An antibody Fv against a bacterial transcriptional regulator

An arginine reaches out from a strand of the target, and residues from both antibody chains gather around it. The target is a transcriptional regulatory protein from Gammaproteobacteria, or possibly one domain of it. Every structure and binding effect here is computed, and none is an experimental measurement.

The target sequence: MDKAIVIADHCGLITYVNAEFEQLFGWRSQEIINQPVLTIIPSRFHDAHNIGFSRLVVTEQSLSLNRPFNLVGVKKSGEEFNAVHVFRAIKTNGEWIIGANIFLPNENFVS

The starting Fv: VH: EVQLQESGAELMKPGASVKISCKATGYSVTYSFMEWIKQRPGHSLEWIGEIFASLDYIYYNEKVKGKVTFTADASSNTAYMQLSSLTSEDSAVYYCARSTPYIDYWGQGTTLTVSS VL: DIELTQSPATLSVTPGDSVSLSCRASQSIGENLHWYQQKSHESPRLLIKYASESLSGIPSRFSGSGSGTDFTLSINSVETEDFGVYFCQQDSSRPYTFGGGTKLDIK

Numbering runs sequentially along each chain. That arginine is target Arg88, and at the start it forms salt bridges with heavy-chain Glu35 and Glu50. Each round begins from the best design so far and is compared with it.

In round one, heavy-chain tyrosine 31 to phenylalanine and aspartate 104 to tryptophan give a large predicted loss. Tyr31 rests against target Tyr16, and Asp104 pairs with target Lys3. The replacements remove a hydroxyl and a negative charge, and the variant has no reliable modelled position on the target. We keep the starting design.

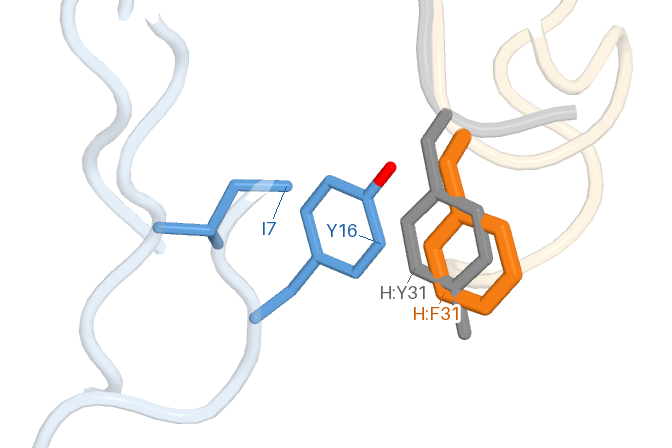
Heavy-chain tyrosine 31 to phenylalanine, overlaid on the earlier pose near target Ile7 and Tyr16, with the old side chain gray, the new one orange and target residues blue. Here and below, any dashes link polar atoms that lie close in one sampled model; some don't hold up in repeat predictions, and the text doesn't count them.

Round two, heavy-chain glycine 26 to isoleucine and serine 99 to proline, comes out far behind in the prediction. Gly26 only grazes target Asp2, but Ser99 hydrogen-bonds to target Arg88 through both backbone and side chain. Proline has neither a hydroxyl nor a backbone NH, which may help explain why no convincing complex forms.

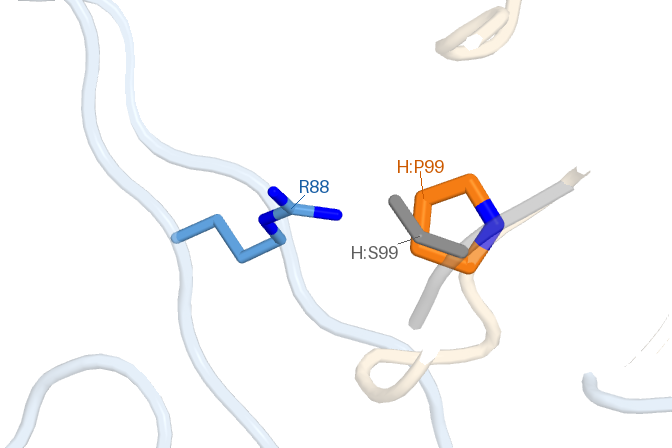
Heavy-chain serine 99 to proline, overlaid on the earlier pose beside target Arg88.

Round three combines heavy-chain tyrosine 102 to glutamate with light-chain tyrosine 50 to tryptophan and serine 54 to arginine, for a predicted gain. Glu102 turns a hydrogen bond with target Lys3 into a salt bridge, while heavy-chain Asp104 loses its own. The larger Trp50 keeps target Pro68 and also reaches Val86 and Phe103. Position 54 makes no lasting contact before or after. Charge pairing and broader packing could both contribute, and all three replacements carry forward.

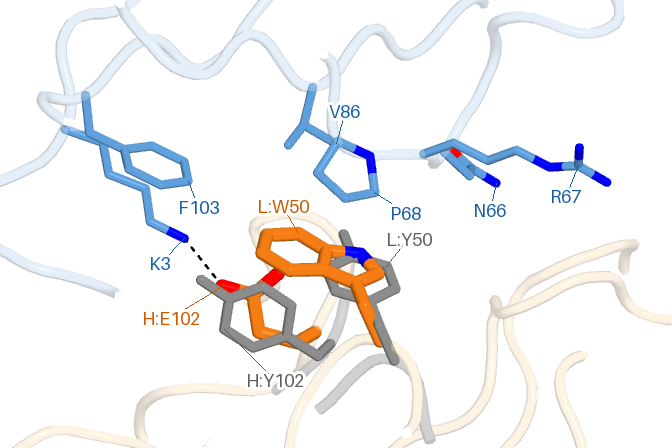
Light-chain tyrosine 50 to tryptophan and heavy-chain tyrosine 102 to glutamate, with target Lys3, Pro68, Val86 and Phe103.

In round four, heavy-chain phenylalanine 52 to tyrosine and light-chain tyrosine 96 to asparagine are predicted to destabilize the complex greatly. Phe52 lies against target Ile7, a nonpolar neighbor that may not welcome a hydroxyl. Tyr96 by now only brushes target Asn66 and Arg88, though its ring may support the antibody's own structure. The variant's placement is too uncertain to read new contacts.

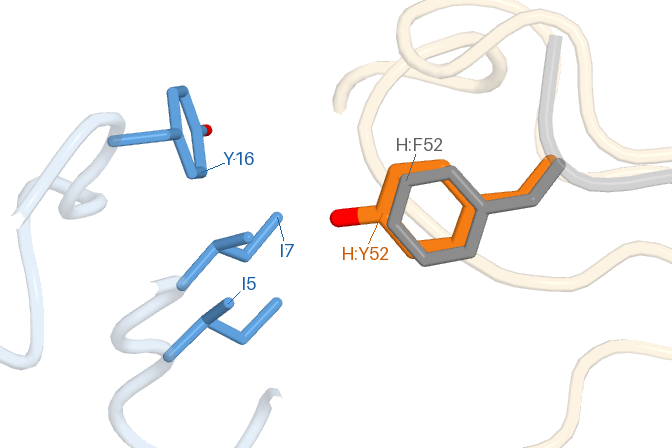
Heavy-chain phenylalanine 52 to tyrosine, overlaid on the earlier pose near target Ile5, Ile7 and Tyr16.

Round five, heavy-chain tyrosine 31 to glycine with light-chain arginine 54 to methionine, brings a large predicted loss and no dependable pose. Arg54 has no persistent contact to lose, whereas glycine removes the whole ring that meets target Tyr16, making it the likelier cause.

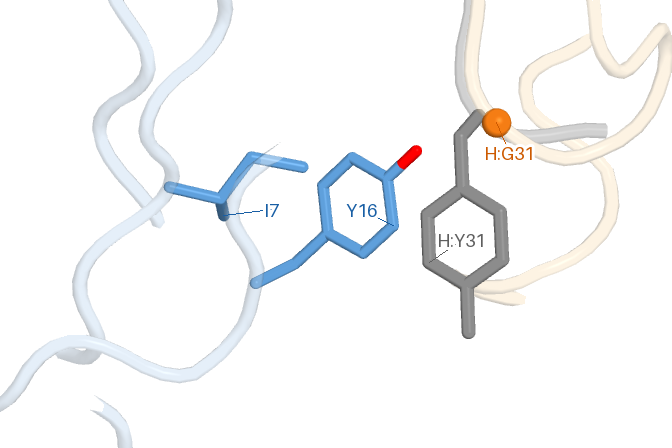
Heavy-chain tyrosine 31 to glycine, overlaid on the earlier pose near target Ile7 and Tyr16.

With heavy-chain phenylalanine 33 to leucine and light-chain asparagine 32 to histidine, round six falls far behind in the prediction. Phe33 covers target Arg88 and Ile90, and Asn32 hydrogen-bonds to the backbone of target Asn66. Leucine lacks the flat face that suits an arginine, and histidine presents its polar atoms differently. Either could account for the uncertain docking.

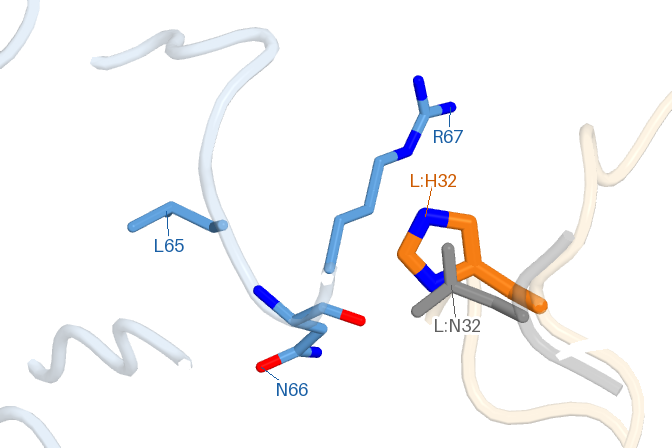
Light-chain asparagine 32 to histidine, overlaid on the earlier pose beside target Leu65, Asn66 and Arg67.

Round seven takes heavy-chain phenylalanine 52 to isoleucine, light-chain tryptophan 50 to leucine and light-chain arginine 94 to aspartate, and the predicted loss is large. Removing the positive Arg94 from beside target Arg88 looks sensible on charge alone. But the rings against target Ile7 and Pro68 disappear with it, and no clear binding arrangement remains.

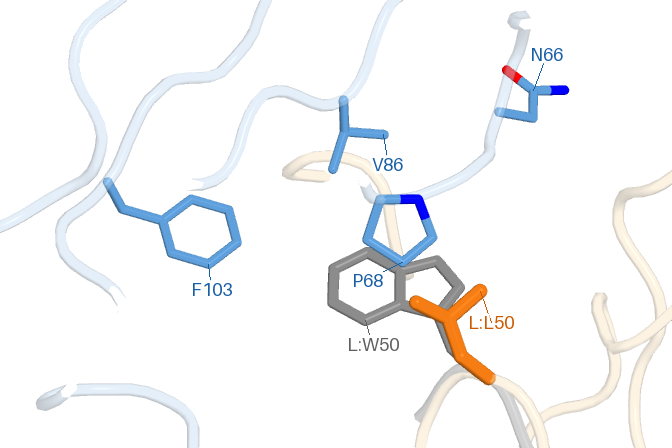
Light-chain tryptophan 50 to leucine, overlaid on the earlier pose with target Asn66, Pro68, Val86 and Phe103.

In round eight, heavy-chain serine 99 to threonine and light-chain serine 92 to glutamine are predicted to destabilize the complex sharply. Here we can read the new contacts. Gln92 gains a hydrogen bond to target Arg67, where serine had no regular partner. Thr99 still hydrogen-bonds to target Arg88 but loses the backbone bond, and light-chain Trp50 slips off target Phe103. As with proline, disturbing position 99 may weaken the hold on the arginine.

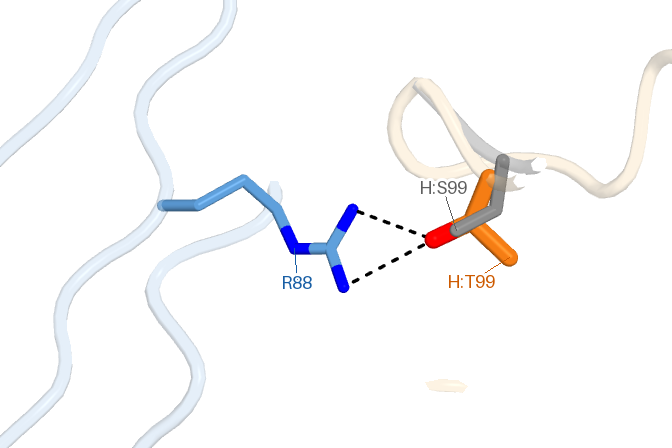
Heavy-chain serine 99 to threonine beside target Arg88.

Round nine pairs heavy-chain tyrosine 31 to proline with light-chain asparagine 32 to histidine, and comes out far behind in the prediction. The packing against target Tyr16 and the bond to the target Asn66 backbone are both put at risk, and the model cannot place the variant securely. Histidine 32 has now accompanied two losses, though never alone.

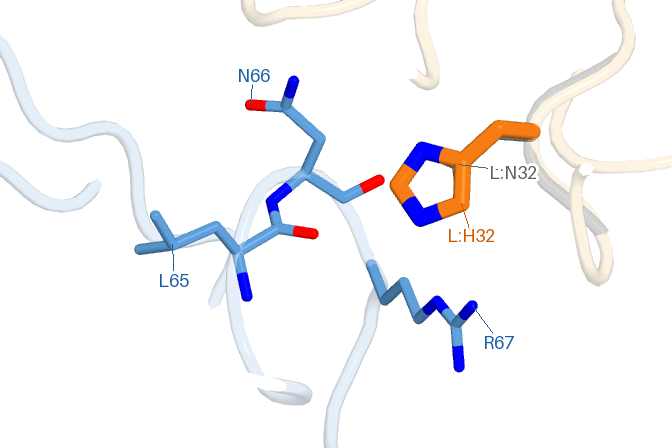
Light-chain asparagine 32 to histidine, overlaid on the earlier pose near target Leu65, Asn66 and Arg67.

In round ten, light-chain lysine 49 to leucine and tryptophan 50 to tyrosine are predicted to stabilize the complex. Lys49, a framework residue, sits uncomfortably close to the like charge of target Lys3, while leucine nestles against target Phe109. The restored Tyr50 gives up target Val86 and Phe103, keeps Pro68 and also meets Phe109. Light-chain Ser56 gains a backbone hydrogen bond with target Asn108. Less repulsion and a better seat for the target's tail plausibly explain the gain, and this becomes the best design so far.

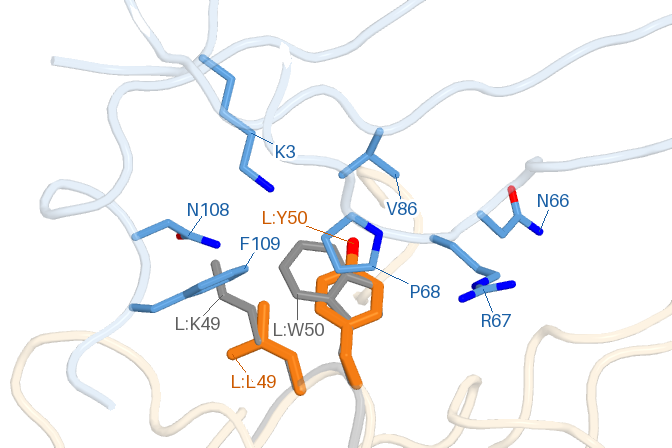
Light-chain tryptophan 50 to tyrosine and lysine 49 to leucine, with target Lys3, Pro68, Asn108 and Phe109.

Round eleven, heavy-chain tyrosine 31 to aspartate and light-chain glutamate 31 to serine, produces a large predicted loss. Asp31 still touches target Tyr16, and light-chain position 31 still just skims target Arg67, so the contacts alone do not explain it. Perhaps a small carboxylate is a poor substitute for an aromatic ring.

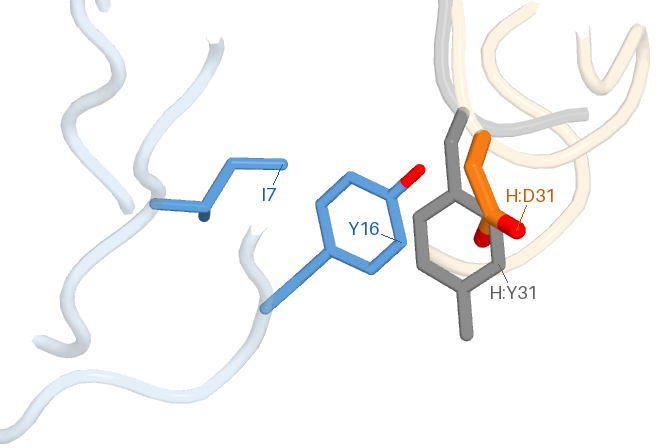
Heavy-chain tyrosine 31 to aspartate near target Ile7 and Tyr16.

For round twelve, heavy-chain tyrosine 31 to asparagine, heavy-chain phenylalanine 33 to asparagine and light-chain asparagine 32 to phenylalanine finish far behind in the prediction. Small amides replace the rings facing target Tyr16, Arg88 and Ile90, while a nonpolar ring replaces the amide bonded to target Asn66. Each seems mismatched to its surroundings, and no trustworthy pose emerges.

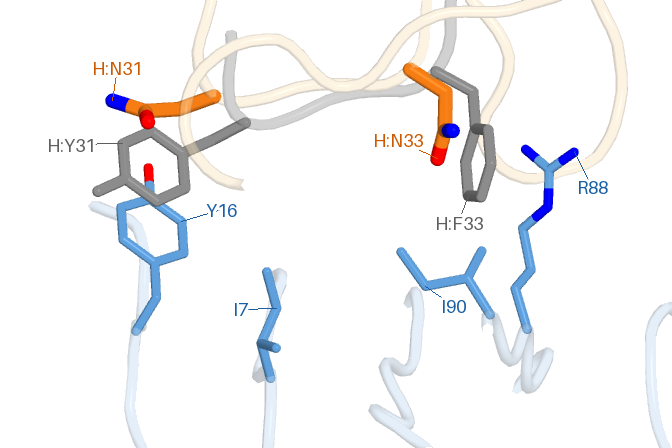
Heavy-chain tyrosine 31 and phenylalanine 33 to asparagine, overlaid on the earlier pose with target Ile7, Tyr16, Arg88 and Ile90.

Round thirteen makes heavy-chain phenylalanine 52 to leucine, heavy-chain aspartate 56 to serine and light-chain tyrosine 50 to asparagine, with a large predicted loss. Asp56 hardly reaches target Thr92, so suspicion falls on losing the rings against target Ile7, Pro68 and Phe109. With the docking unresolved, we cannot divide the blame.

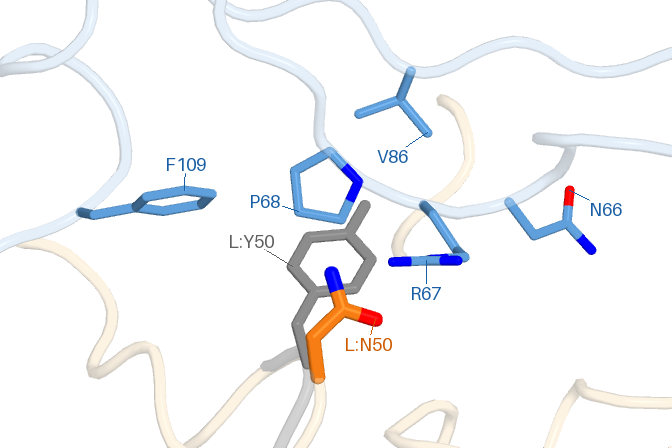
Light-chain tyrosine 50 to asparagine, overlaid on the earlier pose near target Pro68, Val86 and Phe109.

In round fourteen, heavy-chain arginine 98 to methionine, heavy-chain threonine 100 to aspartate and light-chain glutamate 31 to valine are predicted to destabilize the complex severely. Methionine cannot keep the salt bridge to target Asp2. Thr100 hydrogen-bonds to target Lys3 and fits against Lys3 and Asn101, where a charged group may be hard to bury. Glu31 is peripheral, near target Arg67. The variant's own contacts remain uncertain.

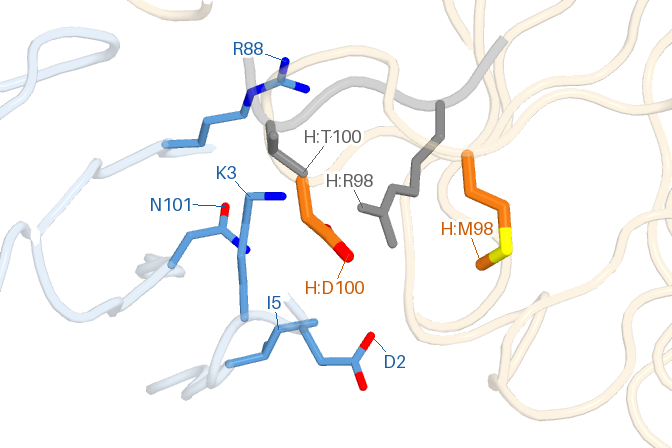
Heavy-chain threonine 100 to aspartate and arginine 98 to methionine, with target Asp2, Lys3, Arg88 and Asn101.

Round fifteen, light-chain aspartate 91 to tyrosine and tyrosine 96 to arginine, comes out about level in the prediction. Position 91 trades a backbone hydrogen bond to target Asn66 for packing against Arg88. Arg96 brings positive charge near target Arg88 as light-chain Arg94 moves away, and heavy-chain Asp104 regains target Lys3. These effects may cancel, and we stay with the design from round ten.

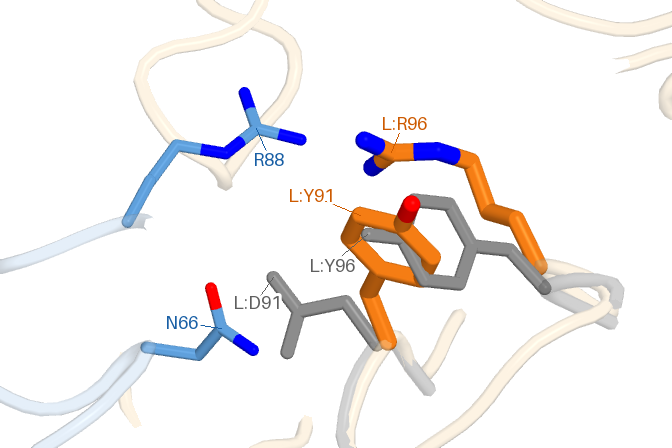
Light-chain aspartate 91 to tyrosine and tyrosine 96 to arginine, with target Asn66 and Arg88.

In round sixteen, heavy-chain tyrosine 57 to phenylalanine and light-chain glutamate 53 to lysine come out ahead in the prediction. Phe57 keeps the contact with target Ile90, which needs no hydroxyl. Lys53 gives up a hydrogen bond to target Ser111 but spans Pro68 as well as Phe109, presumably using its hydrocarbon stem. Heavy-chain Glu102 gains a hydrogen bond to target Asn108 and Asp104 pairs with Lys3, although heavy-chain Arg98 also nears that lysine. Heavy-chain Glu35 loses target Arg88, and light-chain Asp91 loses Asn66. Neither replacement earns sole credit, and both carry forward.

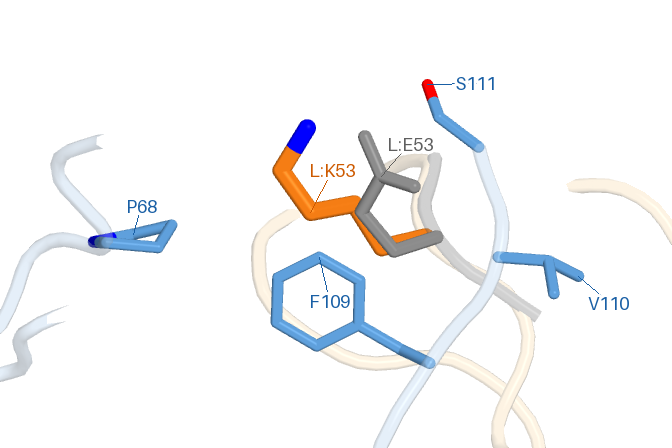
Light-chain glutamate 53 to lysine, with target Pro68, Phe109, Val110 and Ser111.

Round seventeen, heavy-chain phenylalanine 57 to tyrosine and light-chain leucine 49 to lysine, gives a predicted loss. Position 57 meets target Ile90 either way. Lys49 still touches target Phe109 but revives the repulsion with Lys3, while light-chain Tyr50 loses Phe109 and heavy-chain Glu102 loses Asn108. This echoes round ten and points toward leucine at 49, without isolating it.

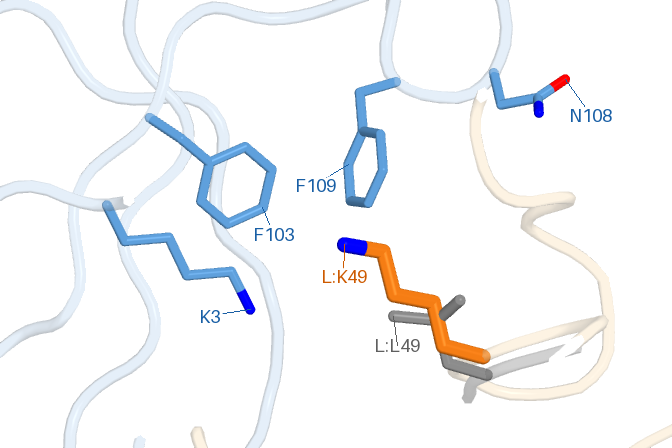
Light-chain leucine 49 to lysine, with target Lys3, Phe103, Asn108 and Phe109.

The best design overall is the one from round sixteen, far ahead of the start in the prediction and with a confidently modelled interface. It carries heavy-chain Phe57 and Glu102, and light-chain Leu49, Lys53 and Arg54. That arginine now lies against target Val110 and shares a backbone hydrogen bond with it.

The final Fv: VH: EVQLQESGAELMKPGASVKISCKATGYSVTYSFMEWIKQRPGHSLEWIGEIFASLDFIYYNEKVKGKVTFTADASSNTAYMQLSSLTSEDSAVYYCARSTPEIDYWGQGTTLTVSS VL: DIELTQSPATLSVTPGDSVSLSCRASQSIGENLHWYQQKSHESPRLLILYASKRLSGIPSRFSGSGSGTDFTLSINSVETEDFGVYFCQQDSSRPYTFGGGTKLDIK

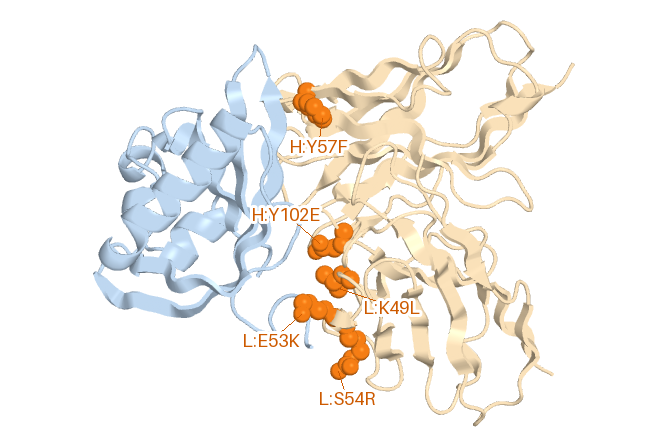
The whole final complex, with the target pale blue, the binder pale orange and side chains that differ from the start as orange spheres.

So what does this target want? Remembering that the replacements come in groups, the predictions favor surrounding target Arg88 with an acid at heavy-chain 50, a flat ring at heavy-chain 33 and a small serine at heavy-chain 99. They favor keeping heavy-chain Tyr31, Phe52 and Phe57 against target Tyr16, Ile7 and Ile90. Target Lys3 suits acids at heavy-chain 102 and 104, and target Asp2 suits heavy-chain Arg98.

On the light chain, the predictions favor Asn32 for the target Asn66 backbone, and leucine at 49, an aromatic ring at 50 and a long side chain at 53 for the surface formed by target Pro68 and Phe109. They argue against a positive charge at light-chain 49, against proline or branching at heavy-chain 99, and against trading the rings at heavy-chain 31, 33 and 52 or light-chain 50 for smaller side chains.